# Side-chain edits in a minibinder against a bacterial DUF4180 protein

A binder for this site on a bacterial DUF4180 domain-containing protein had to meet two kinds of chemistry at once. The mostly helical surface presented nonpolar side chains, which favor burial, alongside serines, a histidine and charged residues, which are costly to remove from water without a polar partner.

Target sequence: MQVQVIGDHRVLVLPRTGPSLGASEANDLVGDAWGYDASVVAVPVERLDPAFFQLSSGVAGEITQKLVNYRLHLAVVGDVSEHVAASDALRAFVVESNRGRHVWFVADDDELTERLAG

Starting sequence of the 68-residue minibinder: RREEVERLAERLRDRLLRKYGMPRSDARIPIFRDNGGWAAFVFLSDDDHFVFATVTIRGDDVRINAPQ

In silico complex, binder last:
């Protein structure tokens, strides 16, 4: 893991390889972010438990709620177009999240930088 | 029916707004078709909150997935 400073944010960037991140790992994410004094946790799409993208599983809700409770932002980095195409509920979740300031879905590191620097 | 899911989503929205002490202006309810039925995504957000729930009606099947 490494920290990048983008605009006013210290971003904890998770590596593309590692264990699957589901609801049970949310506390570890918070602890890691606090240990690095980060305000944003950037998670590559391939690190997320596939259940994250099935909103009825509760995984996305548990992860995002935990991070928001500790005033952390979640950035999901990577291509979610196939997930969005398969689920209108997920598409709505992505659209509404990106309108706000807690959870962002971005295609790559450049888009994350643009969102956080702007 | 669309109106049925809309009414359920609005009731759920109001319940969640009371639970978290949030004004109605912090809520959005997009509604969409879902496999021959209707669904709503109930979204509440402010500086301290990020809350979402889903309501689906397909025939007689009503499903609500919301935070406790």

All structures and effects on binding described here came from computational prediction, and none was measured.

The starting binder faced the site with four strands. Its F32 lay against target D88 and A89, its F41 and F43 against the helix bearing target E96, and its F50 and F52 on either side of target F93. At the polar margins, binder D46 and D47 engaged target H102 and R101, respectively, and binder N65 reached target S56. Each trial edited the best binder so far, called the reference, and was compared with it.

## The aromatic face of the sheet

In trial 1, predicted binding of the target deteriorated after F32R/H49R. Binder F32 had rested on target D88 and A89, while binder H49 had only grazed target V68 and H102. The variant could not be placed reliably on the target, so its contacts were unknown, and the effects of the two edits could not be separated.

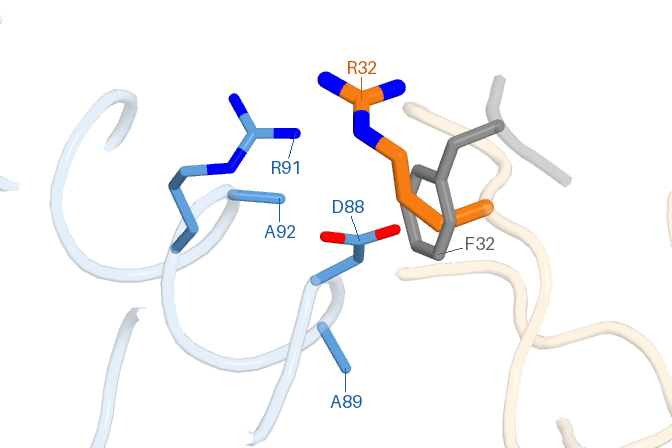
The F32R edit is shown near target D88, A89, R91 and A92, with the old side chain in gray, the new one in orange and target residues in blue. In every panel, a dashed line is a polar contact in that particular model; only those that persist from model to model count as bonds in the text.

In trial 2, the F43K variant was predicted to bind the target worse than the reference. The ring of binder F43, on strand 2, had lain against target E96. Although lysine could in principle pair with that glutamate, no dependable model of the complex emerged. A broad nonpolar surface may have mattered more here than a complementary charge.

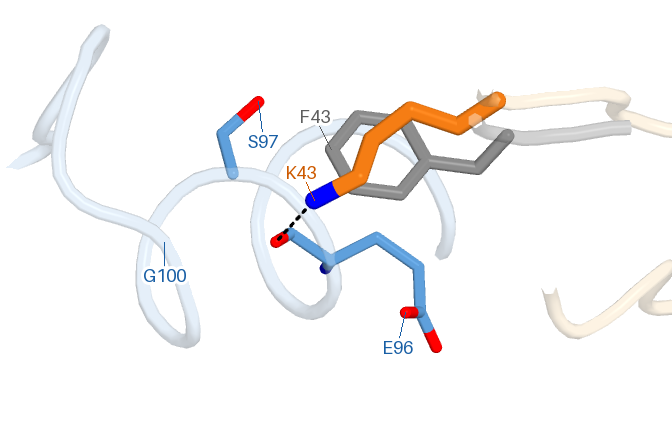
The F43K edit is shown with target E96, S97 and G100.

For the A39I variant of trial 3, binding was expected to be stronger than that of the reference. Alanine at this strand 2 position had made no consistent contact, whereas isoleucine just reached target S56 and A89. Elsewhere, binder F43 gained contact with target F93, and binder D47 settled against target R101 and formed a backbone hydrogen bond with target H102. Binder R28 lost its salt bridge to target E96 but also its proximity to the like-charged target R99. The benefit may therefore have come from adjustments across the interface as much as from the larger side chain. A39I was carried forward.

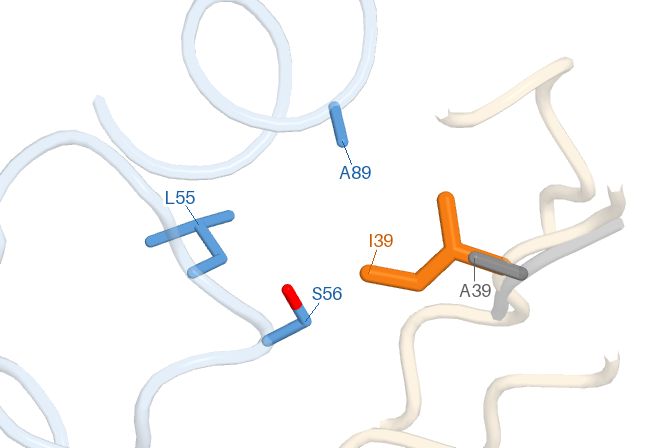
The A39I edit is shown with target L55, S56 and A89, with the old binder superimposed on the new pose.

## The acidic loop and the strands across the site

Compared with the reference, the binder carrying D47A in trial 4 showed a loss of predicted affinity. The aspartate had provided a salt bridge and packing to target R101, plus a backbone hydrogen bond to target H102. Alanine only brushed those residues, and binder F43 lost contact with target F93. A salt bridge gained between binder D48 and target R71 apparently did not compensate, suggesting that an acid opposite target R101 was useful.

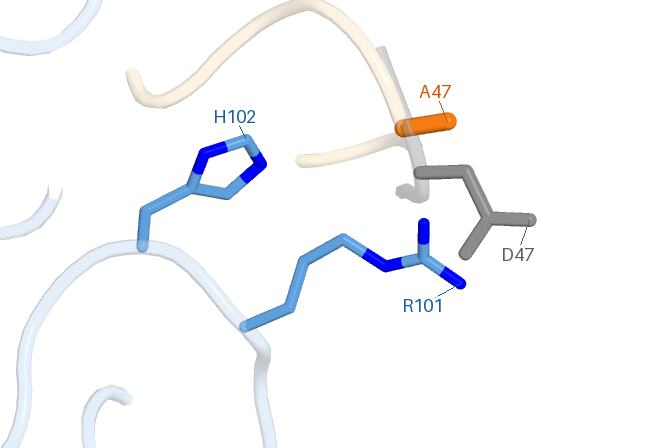
The D47A edit is shown with target R101 and H102.

In trial 5, modelled binding after D34E/F50L improved. On strand 1, binder D34 had lacked a steady partner, but glutamate, longer by one methylene, formed a hydrogen bond to target S87. On strand 3, binder F50 had contacted target T64, V68, F93, S97, H102 and V103, of which leucine retained V68 and H102. Binder I39 now sat more firmly on target A89, binder F43 reached target S97, and a backbone hydrogen bond to target H102 passed from binder D47 to H49. The smaller leucine may have let its neighbors seat better, although neither edit was tested alone. Both were carried forward.

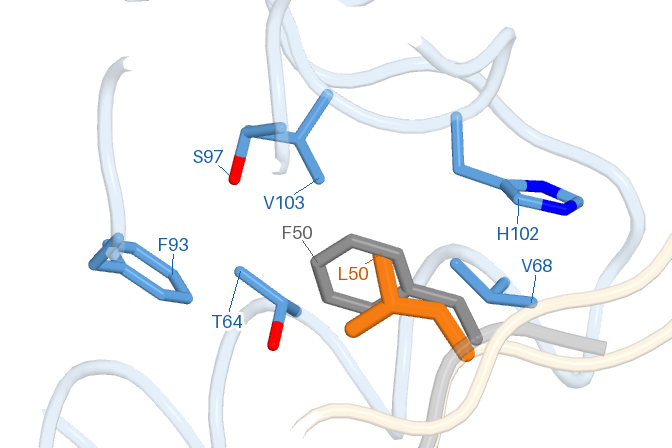
The F50L edit is shown with target T64, V68, F93, S97, H102 and V103.

According to the prediction for trial 6, the V51L variant bound the target better than the reference. Both valine and leucine at this strand 3 position made only marginal contact with target Q65, and binder T54 lost its packing against target L55. The contacts did not explain the improvement. V51L joined A39I/D34E/F50L in the reference.

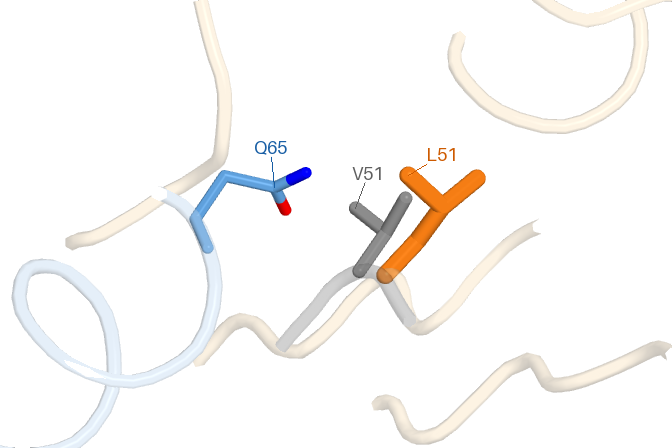
The V51L edit is shown with target Q65.

## Strand 1 opposite target D88 and A89

For the F32N/D48H variant of trial 7, binding was expected to be far weaker than that of the reference. Binder F32 had covered target D88, A89 and A92, whereas asparagine scarcely reached A89. Binder position 48 made only glancing contacts before and after. The binder shifted, bringing its P30 onto target A89 and A92, redirecting its E34 from target S87 to S56, and loosening the packing of its I39 and F41. Loss of the ring was a plausible cause, though a contribution from D48H could not be excluded.

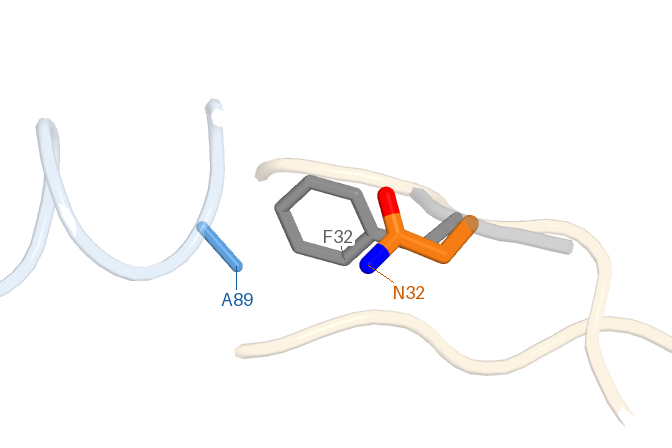
The F32N edit is shown with target A89, with the old binder superimposed on the new pose.

Relative to the reference, the binder carrying F32K in trial 8 showed a large loss of computed affinity. Its placement was too uncertain to assign contacts. Because this edit stood alone, it suggested that a positive charge near target D88 was no substitute for a ring covering that residue and the small nonpolar side chains of target A89 and A92.

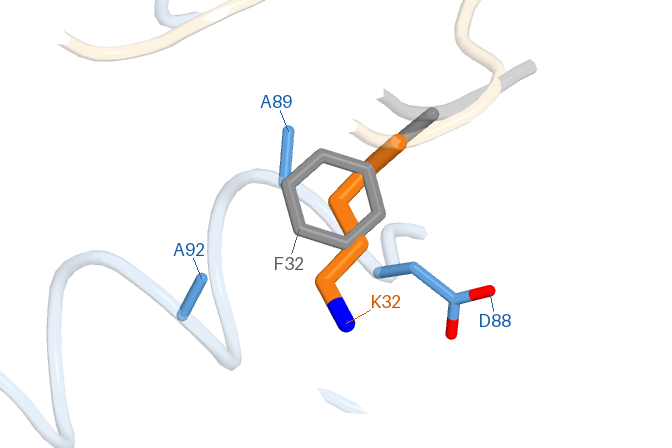
The F32K edit is shown with target D88, A89 and A92.

## The region around target H102

In trial 9, predicted binding after D46Q deteriorated sharply. Binder D46, at the end of strand 2, had made a backbone hydrogen bond with target H102, while glutamine held no persistent contact. Binder D47 gained a backbone bond to that histidine but stopped packing against target R101, and binder I39 and F41 lost contacts with target A89 and E96, respectively. The short aspartate may have supported a local conformation that aligned the strand and the following loop with the target.

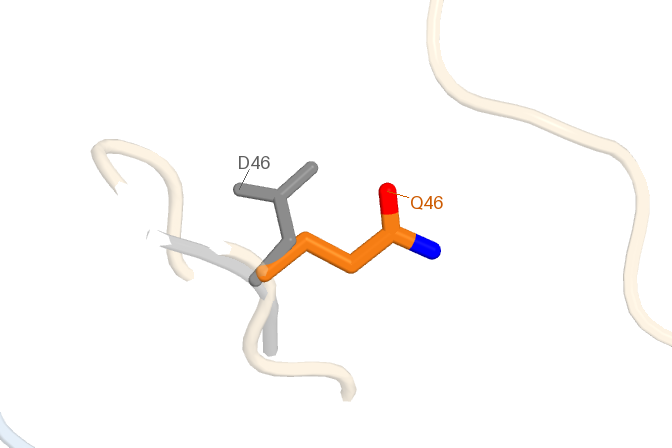
The D46Q edit is shown, with no target residue near enough to be drawn.

In trial 10, the L50Q variant was predicted to bind far worse than the reference. Leucine had lain against target V68 and H102. Glutamine kept the histidine contact, touched target V103 and hydrogen-bonded to target S97, but left target V68. Binder I39, F41 and F43 also lost some packing. The new hydrogen bond probably did not repay the cost of placing an amide in largely nonpolar surroundings.

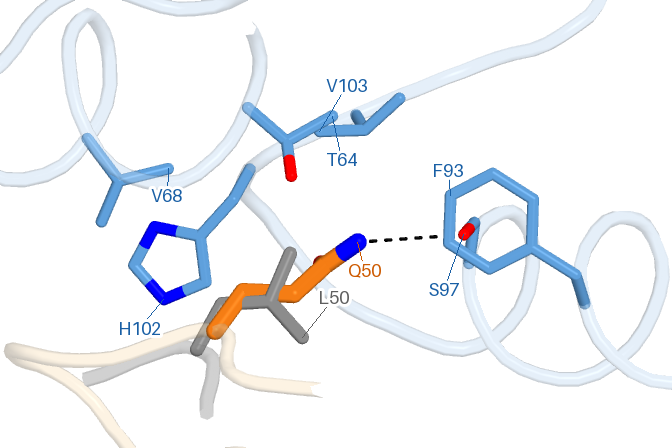
The L50Q edit is shown with target T64, V68, F93, S97, H102 and V103.

## The helical patches at target A92 and V68

For the F32R variant of trial 11, expected binding was far weaker than that of the reference. Arginine still lay along target D88 and A89, but no longer covered target A92 and formed no salt bridge to the aspartate. Binder P30 moved onto target A92, while binder F41 lost contact with target A92 and E96. As with lysine, a flexible cation appeared to replace the flat ring poorly.

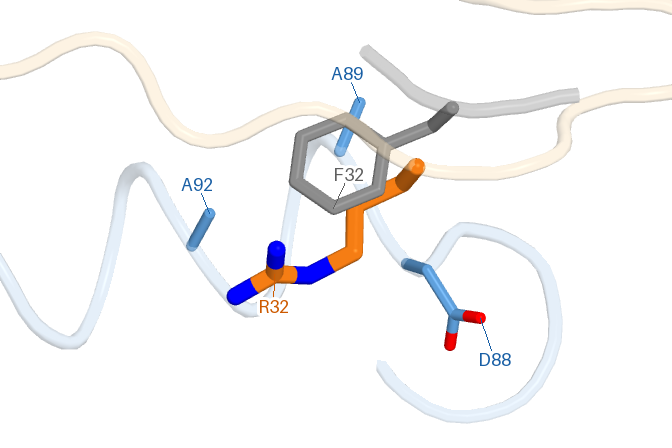
The F32R edit is shown with target D88, A89 and A92.

Compared with the reference, the binder carrying L50S/P67H in trial 12 showed a large drop in predicted affinity. Binder L50 had contacted target V68 and H102, and binder P67, near the C terminus, had rested on target Q65. No trustworthy arrangement of the new complex was obtained. The result was consistent with a need for nonpolar bulk at binder position 50, but the proline replacement may also have contributed.

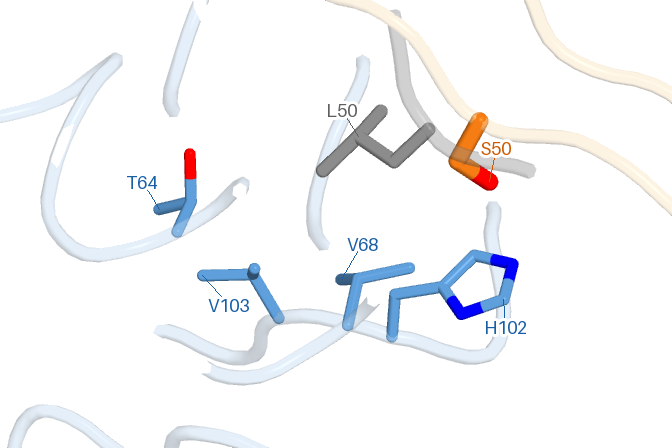
The L50S edit is shown with target T64, V68, H102 and V103, with the variant superimposed on the earlier design's pose.

## The edge at target L55 and S56

In trial 13, modelled binding after R63K remained comparable to that of the reference. Both arginine and lysine at this strand 4 position hydrogen-bonded to the backbone of target S56, suggesting that either long donor could serve. The edit was not retained.

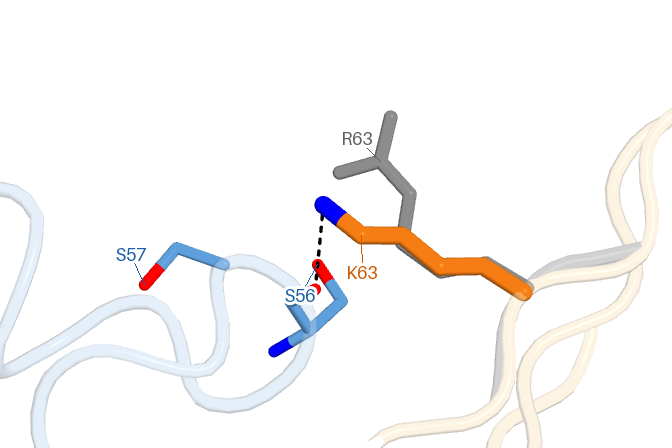
The R63K edit is shown with target S56 and S57.

According to the prediction for trial 14, the F43N/N65H variant bound far worse than the reference. Binder F43 had spanned target F93, E96 and S97, whereas asparagine only skimmed E96. Histidine at binder position 65 preserved the bond to the target S56 backbone and added one to that of S57, although binder R63 lost its own bond to target S56. Removal of the ring seemed the likelier cause, given F43K, but this pair did not isolate it.

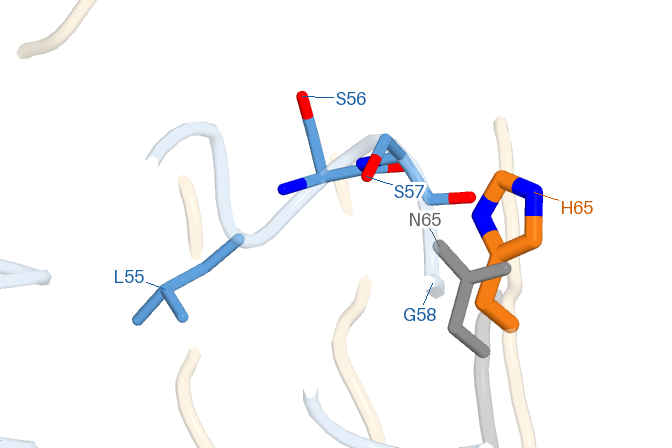
The N65H edit is shown with target L55, S56, S57 and G58.

For the F52W/T54W variant of trial 15, binding was expected to be much weaker than that of the reference. Binder W52 kept the contacts with target L55, G61 and F93 and added A60. Binder W54 pressed against target L55, S56 and A89, where threonine had made little contact. However, binder E34 lost its hydrogen bond to target S87, and binder F41 and D47 lost packing against target E96 and R101, respectively. Two bulky indoles on one strand may have gained local contact at the expense of the overall fit.

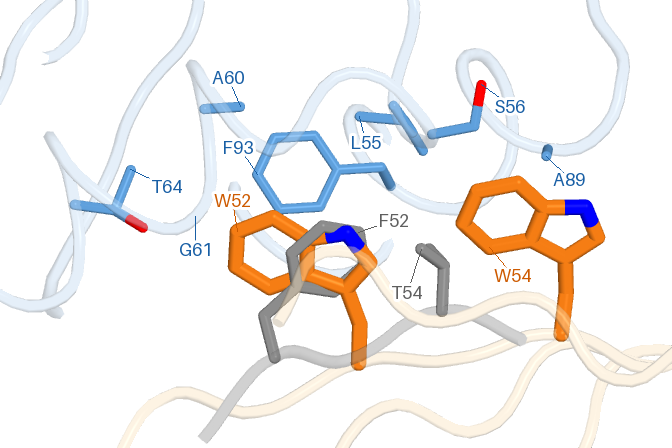
The F52W/T54W edits are shown with target L55, S56, A60, G61, T64, A89 and F93.

Relative to the reference, the binder carrying T56V in trial 16 showed a loss of computed affinity. Threonine on strand 3 had only lightly touched target S56, and the similarly shaped valine lay more firmly against it. Exchanging a hydroxyl for a methyl may have been unfavorable beside this polar residue, but the contacts alone did not account for the loss.

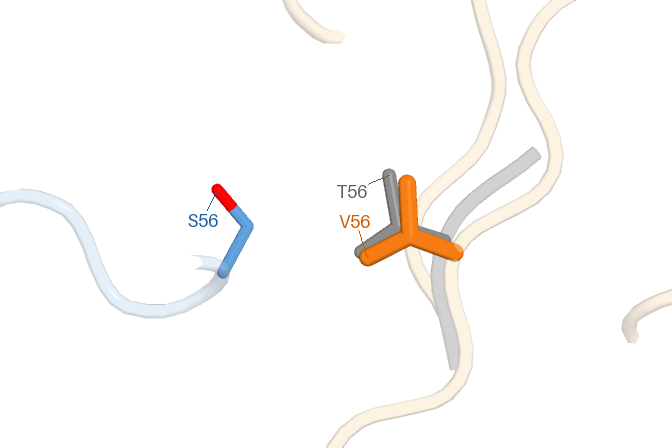
The binder's T56V edit is shown with target S56.

## The interface as a whole

The best design was the variant from trial 6, which carried D34E/A39I/F50L/V51L. It was predicted to bind far better than the starting design, and its interface was modelled with confidence.

Sequence of the best design: RREEVERLAERLRDRLLRKYGMPRSDARIPIFRENGGWIAFVFLSDDDHLLFATVTIRGDDVRINAPQ

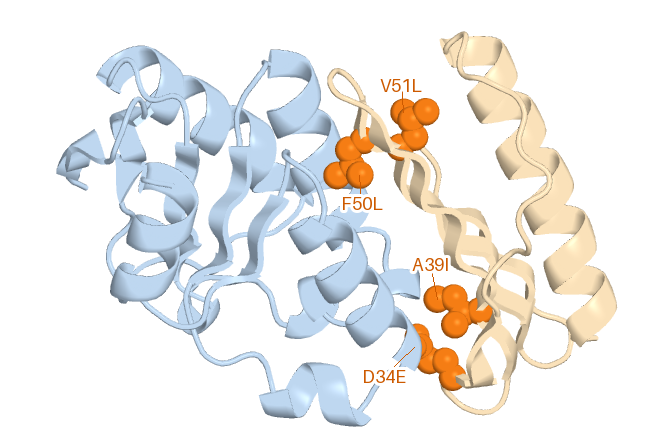
The whole final complex is shown with the target in pale blue, the binder in pale orange and the side chains that differ from the start as orange spheres.

The predictions favored a nonpolar binder face with carefully sized side chains. Binder F32 covered target D88, A89 and A92, while binder F41, F43 and F52 gathered around target F93, although F41 was never varied. Isoleucine was preferred to alanine at binder position 39, and leucine to valine at 51. At binder position 50, leucine suited the surface at target V68 and H102, though its advantage over phenylalanine was seen only together with D34E.

Around this face, the favored binder placed D46 at target H102, an acid at position 47 opposite target R101, and E34 within reach of target S87. Binder N65 and either arginine or lysine at 63 supplied hydrogen bonds to the target S56 backbone, and threonine was preferred to valine at binder position 56. The predictions argued against charged or polar replacements at binder positions 32, 43 and 50, against removing the aspartates at 46 and 47, and against paired tryptophans at 52 and 54, even where such edits created new contacts.